Interviewer: The target is pyridoxal kinase from Abiotrophia: MASILVVNDIPGTGQVAGLTNLAVLNAAGYEVTLLPTVYLTHHTGRWPVYRESLDAAFSASLMAWRQVKFQAIVTGYFGNASQIHQFVNWYKHYQSDTFLVVDPIMGDCGQLYTGLDHDYVTAMQELVALADYALPNLTEAYLLAGLDAELVKTQEDKQALETLANLESAHNSWVITGIEADDQIGVAFGSNQEAWTQRQDCHLFGTGDFFTSCFLACQVSGLSLEATCQWCVDLVGRAVENQELNQAIARQELYYQPYLPFISKTLRKEDSL

The starting minibinder is: GKKSMRKRKPLAKELSDLFTEFWKVMDAAKGSVDEDALFDKYVAKHKAVIKKLNDLAAAYVDNGGKD

Modelled complex:
Amino acid sequence: MASILVVNDIPGTGQVAGLTNLAVLNAAGYEVTLLPTVYLTHHTGRWPVYRESLDAAFSASLMAWRQVKFQAIVTGYFGNASQIHQFVNWYKHYQSDTFLVVDPIMGDCGQLYTGLDHDYVTAMQELVALADYALPNLTEAYLLAGLDAELVKTQEDKQALETLANLESAHNSWVITGIEADDQIGVAFGSNQEAWTQRQDCHLFGTGDFFTSCFLACQVSGLSLEATCQWCVDLVGRAVENQELNQAIARQELYYQPYLPFISKTLRKEDSL
Amino acid sequence: GKKSMRKRKPLAKELSDLFTEFWKVMDAAKGSVDEDALFDKYVAKHKAVIKKLNDLAAAYVDNGGKD
Repeated sequence: MASILVVNDIPGTGQVAGLTNLAVLNAAGYEVTLLPTVYLTHHTGRWPVYRESLDAAFSASLMAWRQVKFQAIVTGYFGNASQIHQFVNWYKHYQSDTFLVVDPIMGDCGQLYTGLDHDYVTAMQELVALADYALPNLTEAYLLAGLDAELVKTQEDKQALETLANLESAHNSWVITGIEADDQIGVAFGSNQEAWTQRQDCHLFGTGDFFTSCFLACQVSGLSLEATCQWCVDLVGRAVENQELNQAIARQELYYQPYLPFISKTLRKEDSL
Repeated sequence: GKKSMRKRKPLAKELSDLFTEFWKVMDAAKGSVDEDALFDKYVAKHKAVIKKLNDLAAAYVDNGGKD
């Protein structure tokens, strides 16, 4: 009955962010309601980029949808802290029982993304506290936990995971993404659980968006957390591994579209034909 | 407890190994008459392993999630 609400930035070109969320969720058999936070002419790996925060449309959409029952919500990039605060207030008042997955996009490599500030981090901490799952990388997990995120640059990833596991502010509902050990990359989740795939030496835009989209699709389709994390890690790993396809589209972004039939066949509800 | 966690580890590896095998088979079968049948066969195998993982997780849920 109800659609999935996607709260994310929307590129004009480039199959990342909200466009990835839409494509994967549709393939999994879910209708999407789209709440765009920022319009971008291209993803941020290309120049020139025109960017517009969609604050008026964002506020109007939340108001128009106050009586809409969503099946689930996924959030990604917000244009500013004010959008996050408005979403948090709206969620608490109208959607408090709705399944919420937060991709707390705000930093990597020990640093906050250019243009974001402490107000954004504080707002994101509030949103993550409401989430059924949050999907931070280690930098984002440190920021959410109030730790010095620059330590991620010098700590072994397993040591960072141990630090987070000892904090009350770090929660079993966090799926820590992009964890590296030896020649593998994966996620840490639950109580000391991990899922791994072969690491590839490449940098592609949209890998996180694809993971988040597949994670939500699995969760709303009824997969366990362990099945979700292993399946998603393997699927992202397969898509990243195919260097010829990724190079052929010439946008430095993950080419995930060939995997949509597999997502569809595996995750769609029983075919009551 | 410990029994549940250790059994999950072998099943998660089974899912991962099946995933690797699937794409190897599909790459080899691209364009063949068997492609659709192999695709459906391996999807069914994935669903079976996923169900085992879900059933095991359900037995473990006394420490449950947020829900």

Designer: All structures and affinity changes here are computational predictions, not measurements.

Interviewer: Take F19H, W23M and K47S. The binder's Phe19 touches target Asp234, Leu235, Arg238 and Phe262; Trp23 touches target Arg238, Tyr259 and Phe262; and Lys47 meets target Lys265 and Thr266.

Designer: Predicted affinity is far lower, so the start remains our reference. No reliable pose emerges, and the blame can't be divided among the mutations.

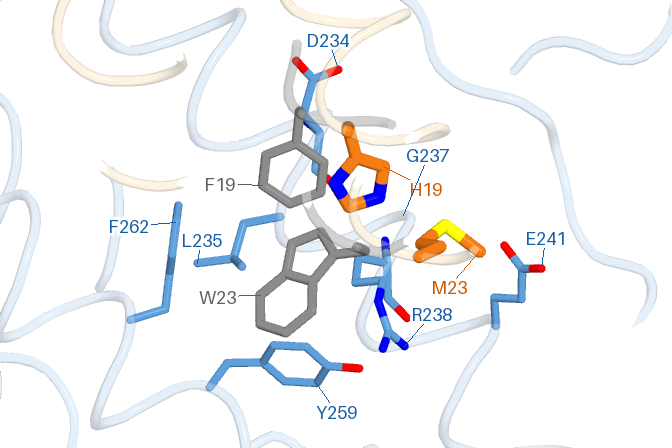
F19H and W23M, with old side chains gray, new ones orange, and target residues including Asp234, Arg238 and Phe262 blue. Throughout, dashed lines are the polar contacts of just the one model drawn; the text goes by what most predictions agree on, which may be fewer bonds.

Interviewer: What about F19S alone, replacing that same phenylalanine on helix 1?

Designer: Predicted affinity is much higher, and this becomes the reference. Ser19 touches only target Asp234. A small polar side chain may suit that charged neighbor better than a bulky ring.

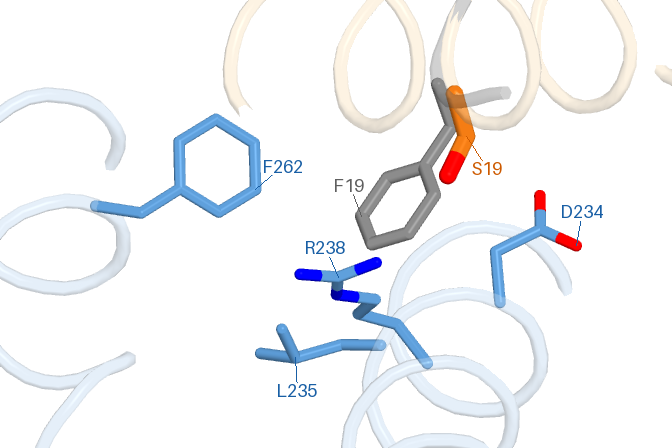
F19S beside target Asp234, Leu235, Arg238 and Phe262.

Interviewer: And V43E, I50L and L53V on helix 2? Val43 rests against target Phe262 and Lys265, Ile50 against target Leu223, and Leu53 against target Ala227.

Designer: They give far lower predicted affinity, with no dependable pose. Adding charge and reshaping side chains may disrupt this hydrophobic face.

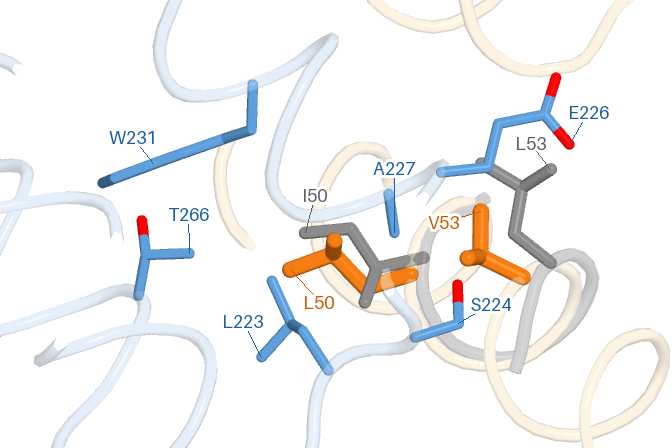
I50L and L53V laid onto the reference pose, near target Leu223 and Ala227.

Interviewer: How about M5Y, L15E and L53P? Met5 touches target Gln193, Leu15 touches target Gln230 and Trp231, and Leu53 meets target Ala227.

Designer: Computed affinity is much lower, and the binder can't be placed with confidence. Proline could break helix 2, and glutamate may sit poorly against the tryptophan, but neither effect is isolated.

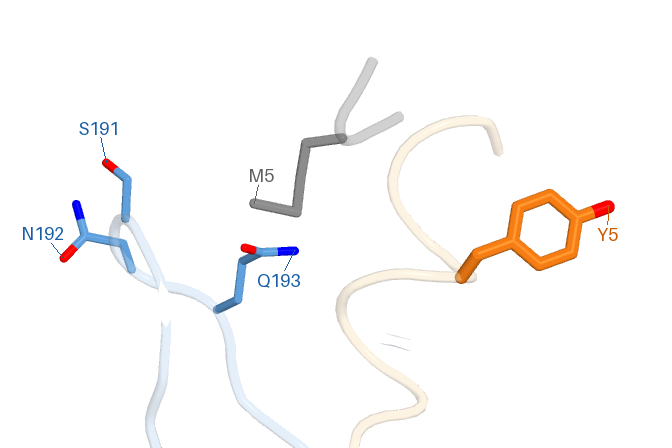
M5Y laid onto the reference pose, near target Asn192 and Gln193.

Interviewer: S19A with N54G? Ser19 touches target Asp234, while Asn54 lies against target Leu223 and hydrogen-bonds to the neighboring Gly222 and Ser224 backbones.

Designer: The pair has far lower predicted affinity and no convincing pose. Glycine removes the bonding side chain and may loosen the helix, though losing serine's hydroxyl could also matter.

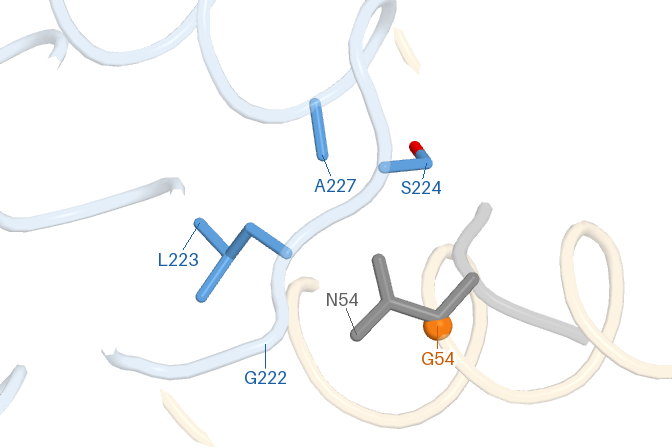
N54G beside target Gly222, Leu223 and Ser224.

Interviewer: What does W23F do, where tryptophan meets target Arg238, Tyr259 and Phe262?

Designer: Predicted affinity is sharply lower. Phe23 keeps the other contacts but misses target Tyr259, and binder Leu15 loses target Gln230. Tryptophan's larger ring system seems necessary to span this patch.

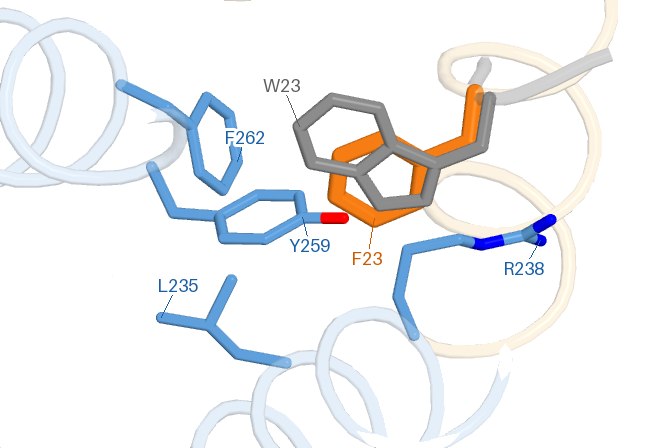
W23F beside target Arg238, Tyr259 and Phe262.

Interviewer: Consider S16H and L53M. Ser16 touches target Gln230 and hydrogen-bonds to target Asp234; Leu53 rests on target Ala227.

Designer: Predicted affinity is higher, so both join the reference. His16 keeps serine's contacts and adds packing against target Thr197 and Asp234, while Met53 adds target Glu226. Longer reach at either position may help, even though binder Arg8 loses its salt bridge to that glutamate.

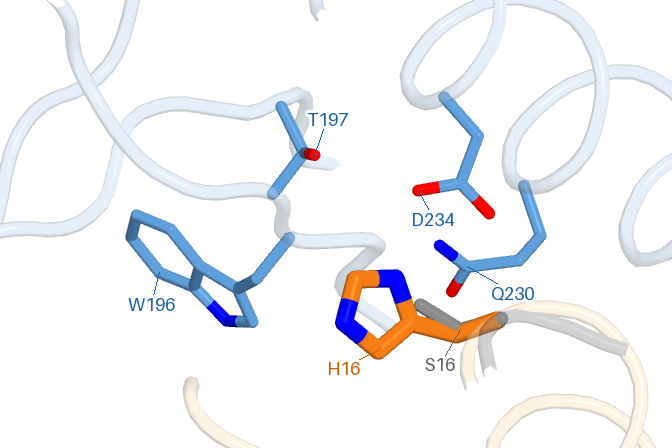
S16H beside target Thr197, Gln230 and Asp234.

Interviewer: And R6I with K7L? Arg6 touches target Glu194, and Lys7 has no regular partner.

Designer: Predicted affinity is about the same, and the reference stays. Neither new residue holds a target contact, suggesting these positions contribute little.

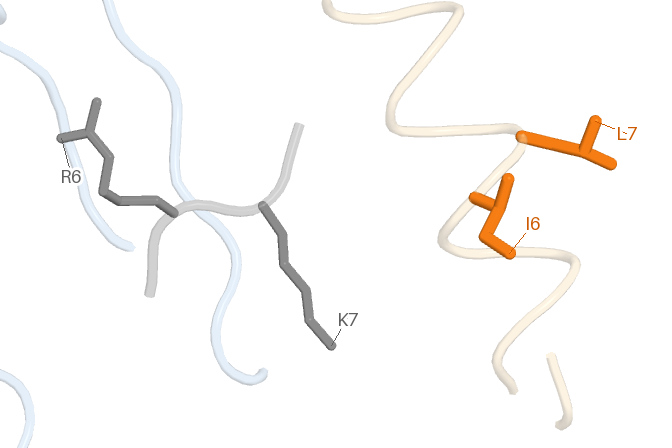
R6I and K7L, with the old binder laid onto the new pose and no target residue close enough to draw.

Interviewer: R8M? Arg8 now hydrogen-bonds to the backbone of target Trp196.

Designer: That leaves computed affinity essentially unchanged, so it isn't kept. Met8 lies against target Glu226, which binder Ala12 lets go of, and binder Asn54 gains a hydrogen bond to target Ser224. The trades may cancel out.

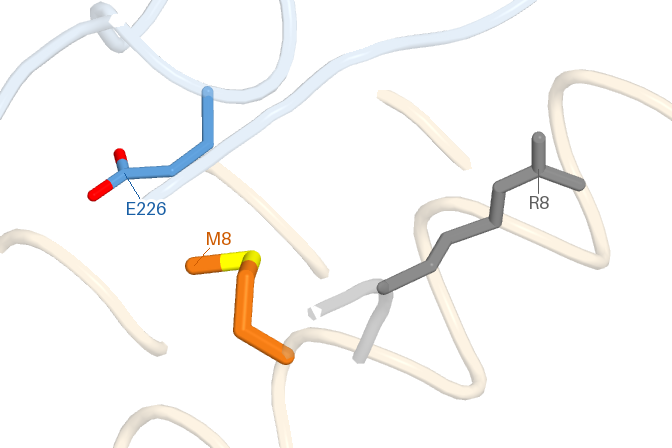
R8M near target Glu226, with the old binder laid onto the new pose.

Interviewer: What about M5I and R6K? Met5 grazes target Asn192, and Arg6 meets target Glu194.

Designer: Predicted affinity holds level, and the reference stands. Neither replacement engages the target consistently, so the old contacts look dispensable.

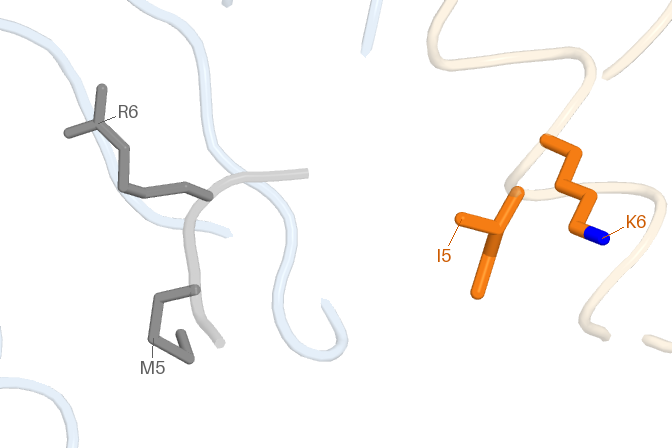
M5I and R6K, with the old binder laid onto the new pose and no target residue within drawing range.

Interviewer: And S4Y, where serine has no lasting target contact?

Designer: There is little change in predicted affinity, so serine stays. Tyr4 brushes target Gln193 and Glu226, and binder Met5 and Arg8 gain packing in the same area, apparently too little to matter.

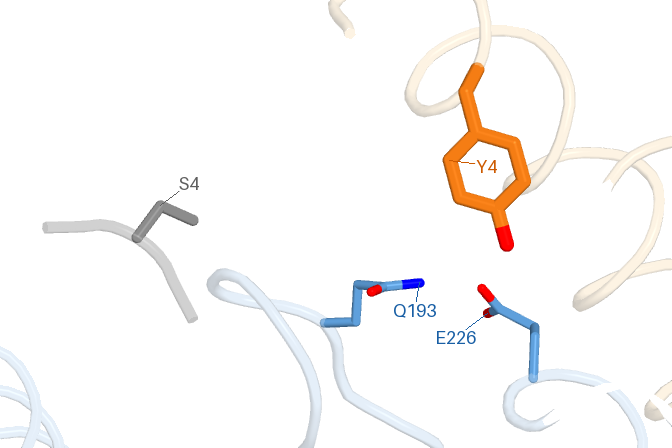
S4Y near target Gln193 and Glu226, with the old binder laid onto the new pose.

Interviewer: Take M5R, L15A and K47H. Met5 grazes target Asn192, Leu15 covers target Gln230 and Trp231, and Lys47 touches target Thr266 while hydrogen-bonding to the target's Lys265 backbone.

Designer: Predicted affinity is lower. Arg5 has no stable partner, Ala15 only skims target Gln230 and Asp234, and His47 moves the backbone bond to target Thr266. Binder Ala12, His16 and Val43 also lose some packing. Shrinking Leu15 is a plausible cause, but it isn't tested alone.

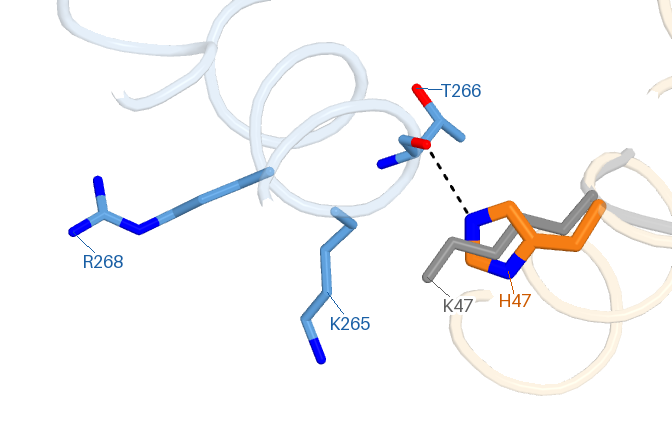
K47H beside target Lys265, Thr266 and Arg268.

Interviewer: H16R and D27Y? His16 touches target Thr197 and Gln230 and bonds to target Asp234; Asp27 forms a salt bridge with target Arg238.

Designer: Together they lower predicted affinity. Arg16 still touches target Asp234 but bonds to target Gln184 instead, and Tyr27 finds no steady partner. Losing either original polar interaction could be responsible.

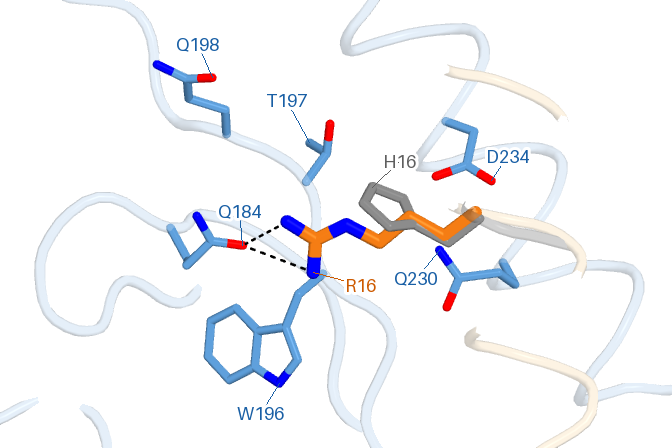
H16R beside target Gln184, Thr197, Gln230 and Asp234.

Interviewer: How about R8I, K9R and K47Y? Arg8 bonds to the target's Trp196 backbone, Lys9 touches target Glu226, and Lys47 meets target Lys265 and Thr266.

Designer: Modelled affinity comes out lower. Ile8 touches target Glu226, while Arg9 disengages. Tyr47 shifts to target Lys269 and Leu273 and bonds to the target's Ser272 backbone. These new contacts may not compensate for those given up.

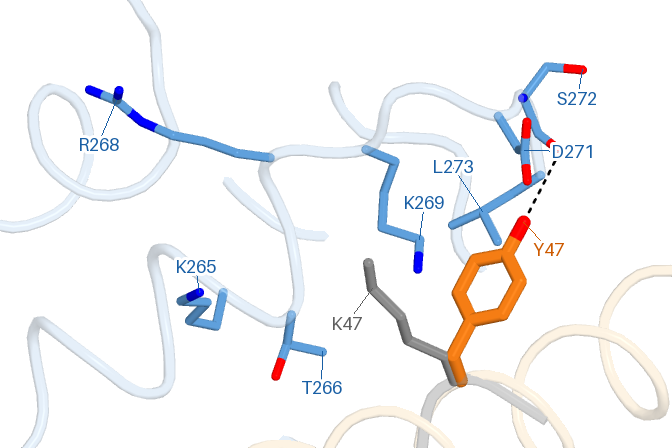
K47Y beside target Lys265, Lys269, Ser272 and Leu273.

Interviewer: What if S4Y and R8M are combined with T20P? Ser4 and Thr20 lack steady contacts, and Arg8 bonds to the target's Trp196 backbone.

Designer: Predicted affinity is higher, making this the reference. Tyr4 and Met8 both press against target Glu226, with tyrosine adding a hydrogen bond. Binder His16 picks up the target's Trp196 backbone, though binder Lys47 loses its backbone bond. S4Y and R8M are each neutral alone, so they may cooperate, or Pro20 may reshape helix 1 despite making no steady contact.

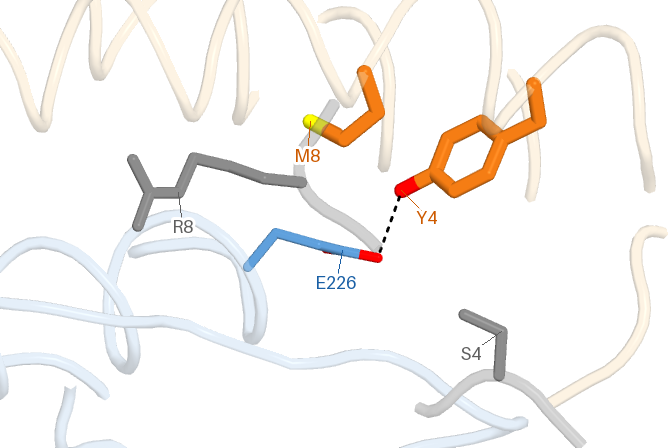
S4Y and R8M near target Glu226, with the old binder laid onto the new pose.

Interviewer: L15F with F39Y? Leu15 touches target Gln230 and Trp231, and Phe39 touches target Pro261, Phe262 and Lys265.

Designer: This variant has much lower predicted affinity. Phe15 keeps leucine's partners, while Tyr39 loses target Pro261 and bonds to the target's Phe262 backbone. Binder His16 loses its backbone bond, but binder Lys47 and Asn54 gain such bonds. Extra bulk may disturb the fit, though the contacts don't explain so large a drop.

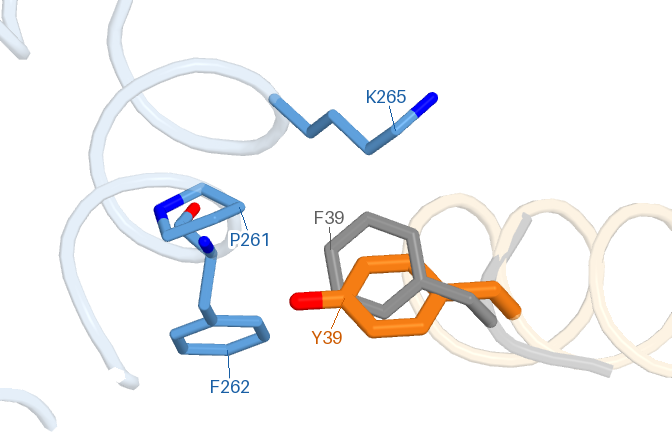
F39Y beside target Pro261, Phe262 and Lys265.

Interviewer: And K47E, where lysine rests on target Thr266?

Designer: Predicted affinity is far lower. Glu47 only grazes target Lys265 and Thr266, and binder His16 loses target Thr197. Glutamate might be expected to attract that target lysine, but the original side chain's packing seems to count for more.

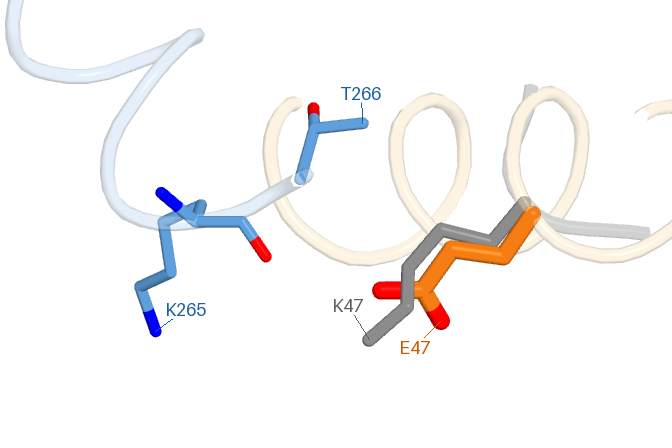
K47E beside target Lys265 and Thr266.

Interviewer: Which design is best overall?

Designer: The one carrying S4Y, R8M, S16H, F19S, T20P and L53M, with a confidently modelled interface and far higher predicted affinity than the start: GKKYMRKMKPLAKELHDLSPEFWKVMDAAKGSVDEDALFDKYVAKHKAVIKKMNDLAAAYVDNGGKD

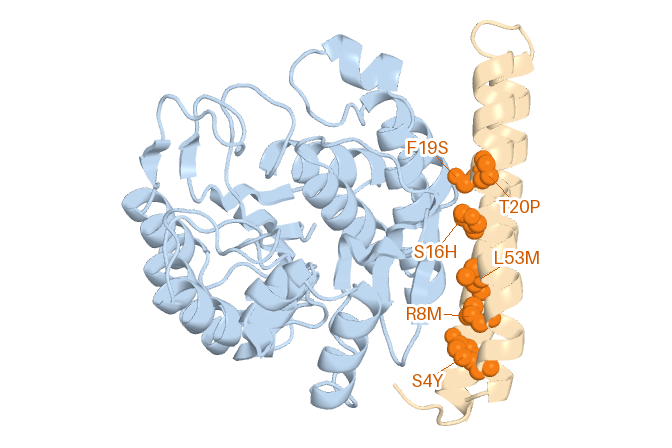
The final complex, with the target pale blue, the binder pale orange and side chains that differ from the start as orange spheres.

Interviewer: What does this target want from a binder?

Designer: The predictions most clearly favor a small Ser19 beside target Asp234, a broad Trp23 across target Arg238, Tyr259 and Phe262, and a long Lys47 against target Thr266.

Combined mutations suggest the rest less firmly. On helix 1, they favor Tyr4 and Met8 around target Glu226, Leu15 on target Trp231, His16 bonding to target Asp234, and Asp27 pairing with target Arg238. On helix 2, they favor hydrophobic Phe39 and Val43 around target Phe262, Ile50 and Met53 by target Ala227, and Asn54 bonding to the target's Ser224 loop.

The predictions argue against phenylalanine at binder positions 19 or 23 and glutamate at 47, and more tentatively against charges on the hydrophobic face, or proline at 53 and glycine at 54. Binder positions 5 to 7 appear more tolerant.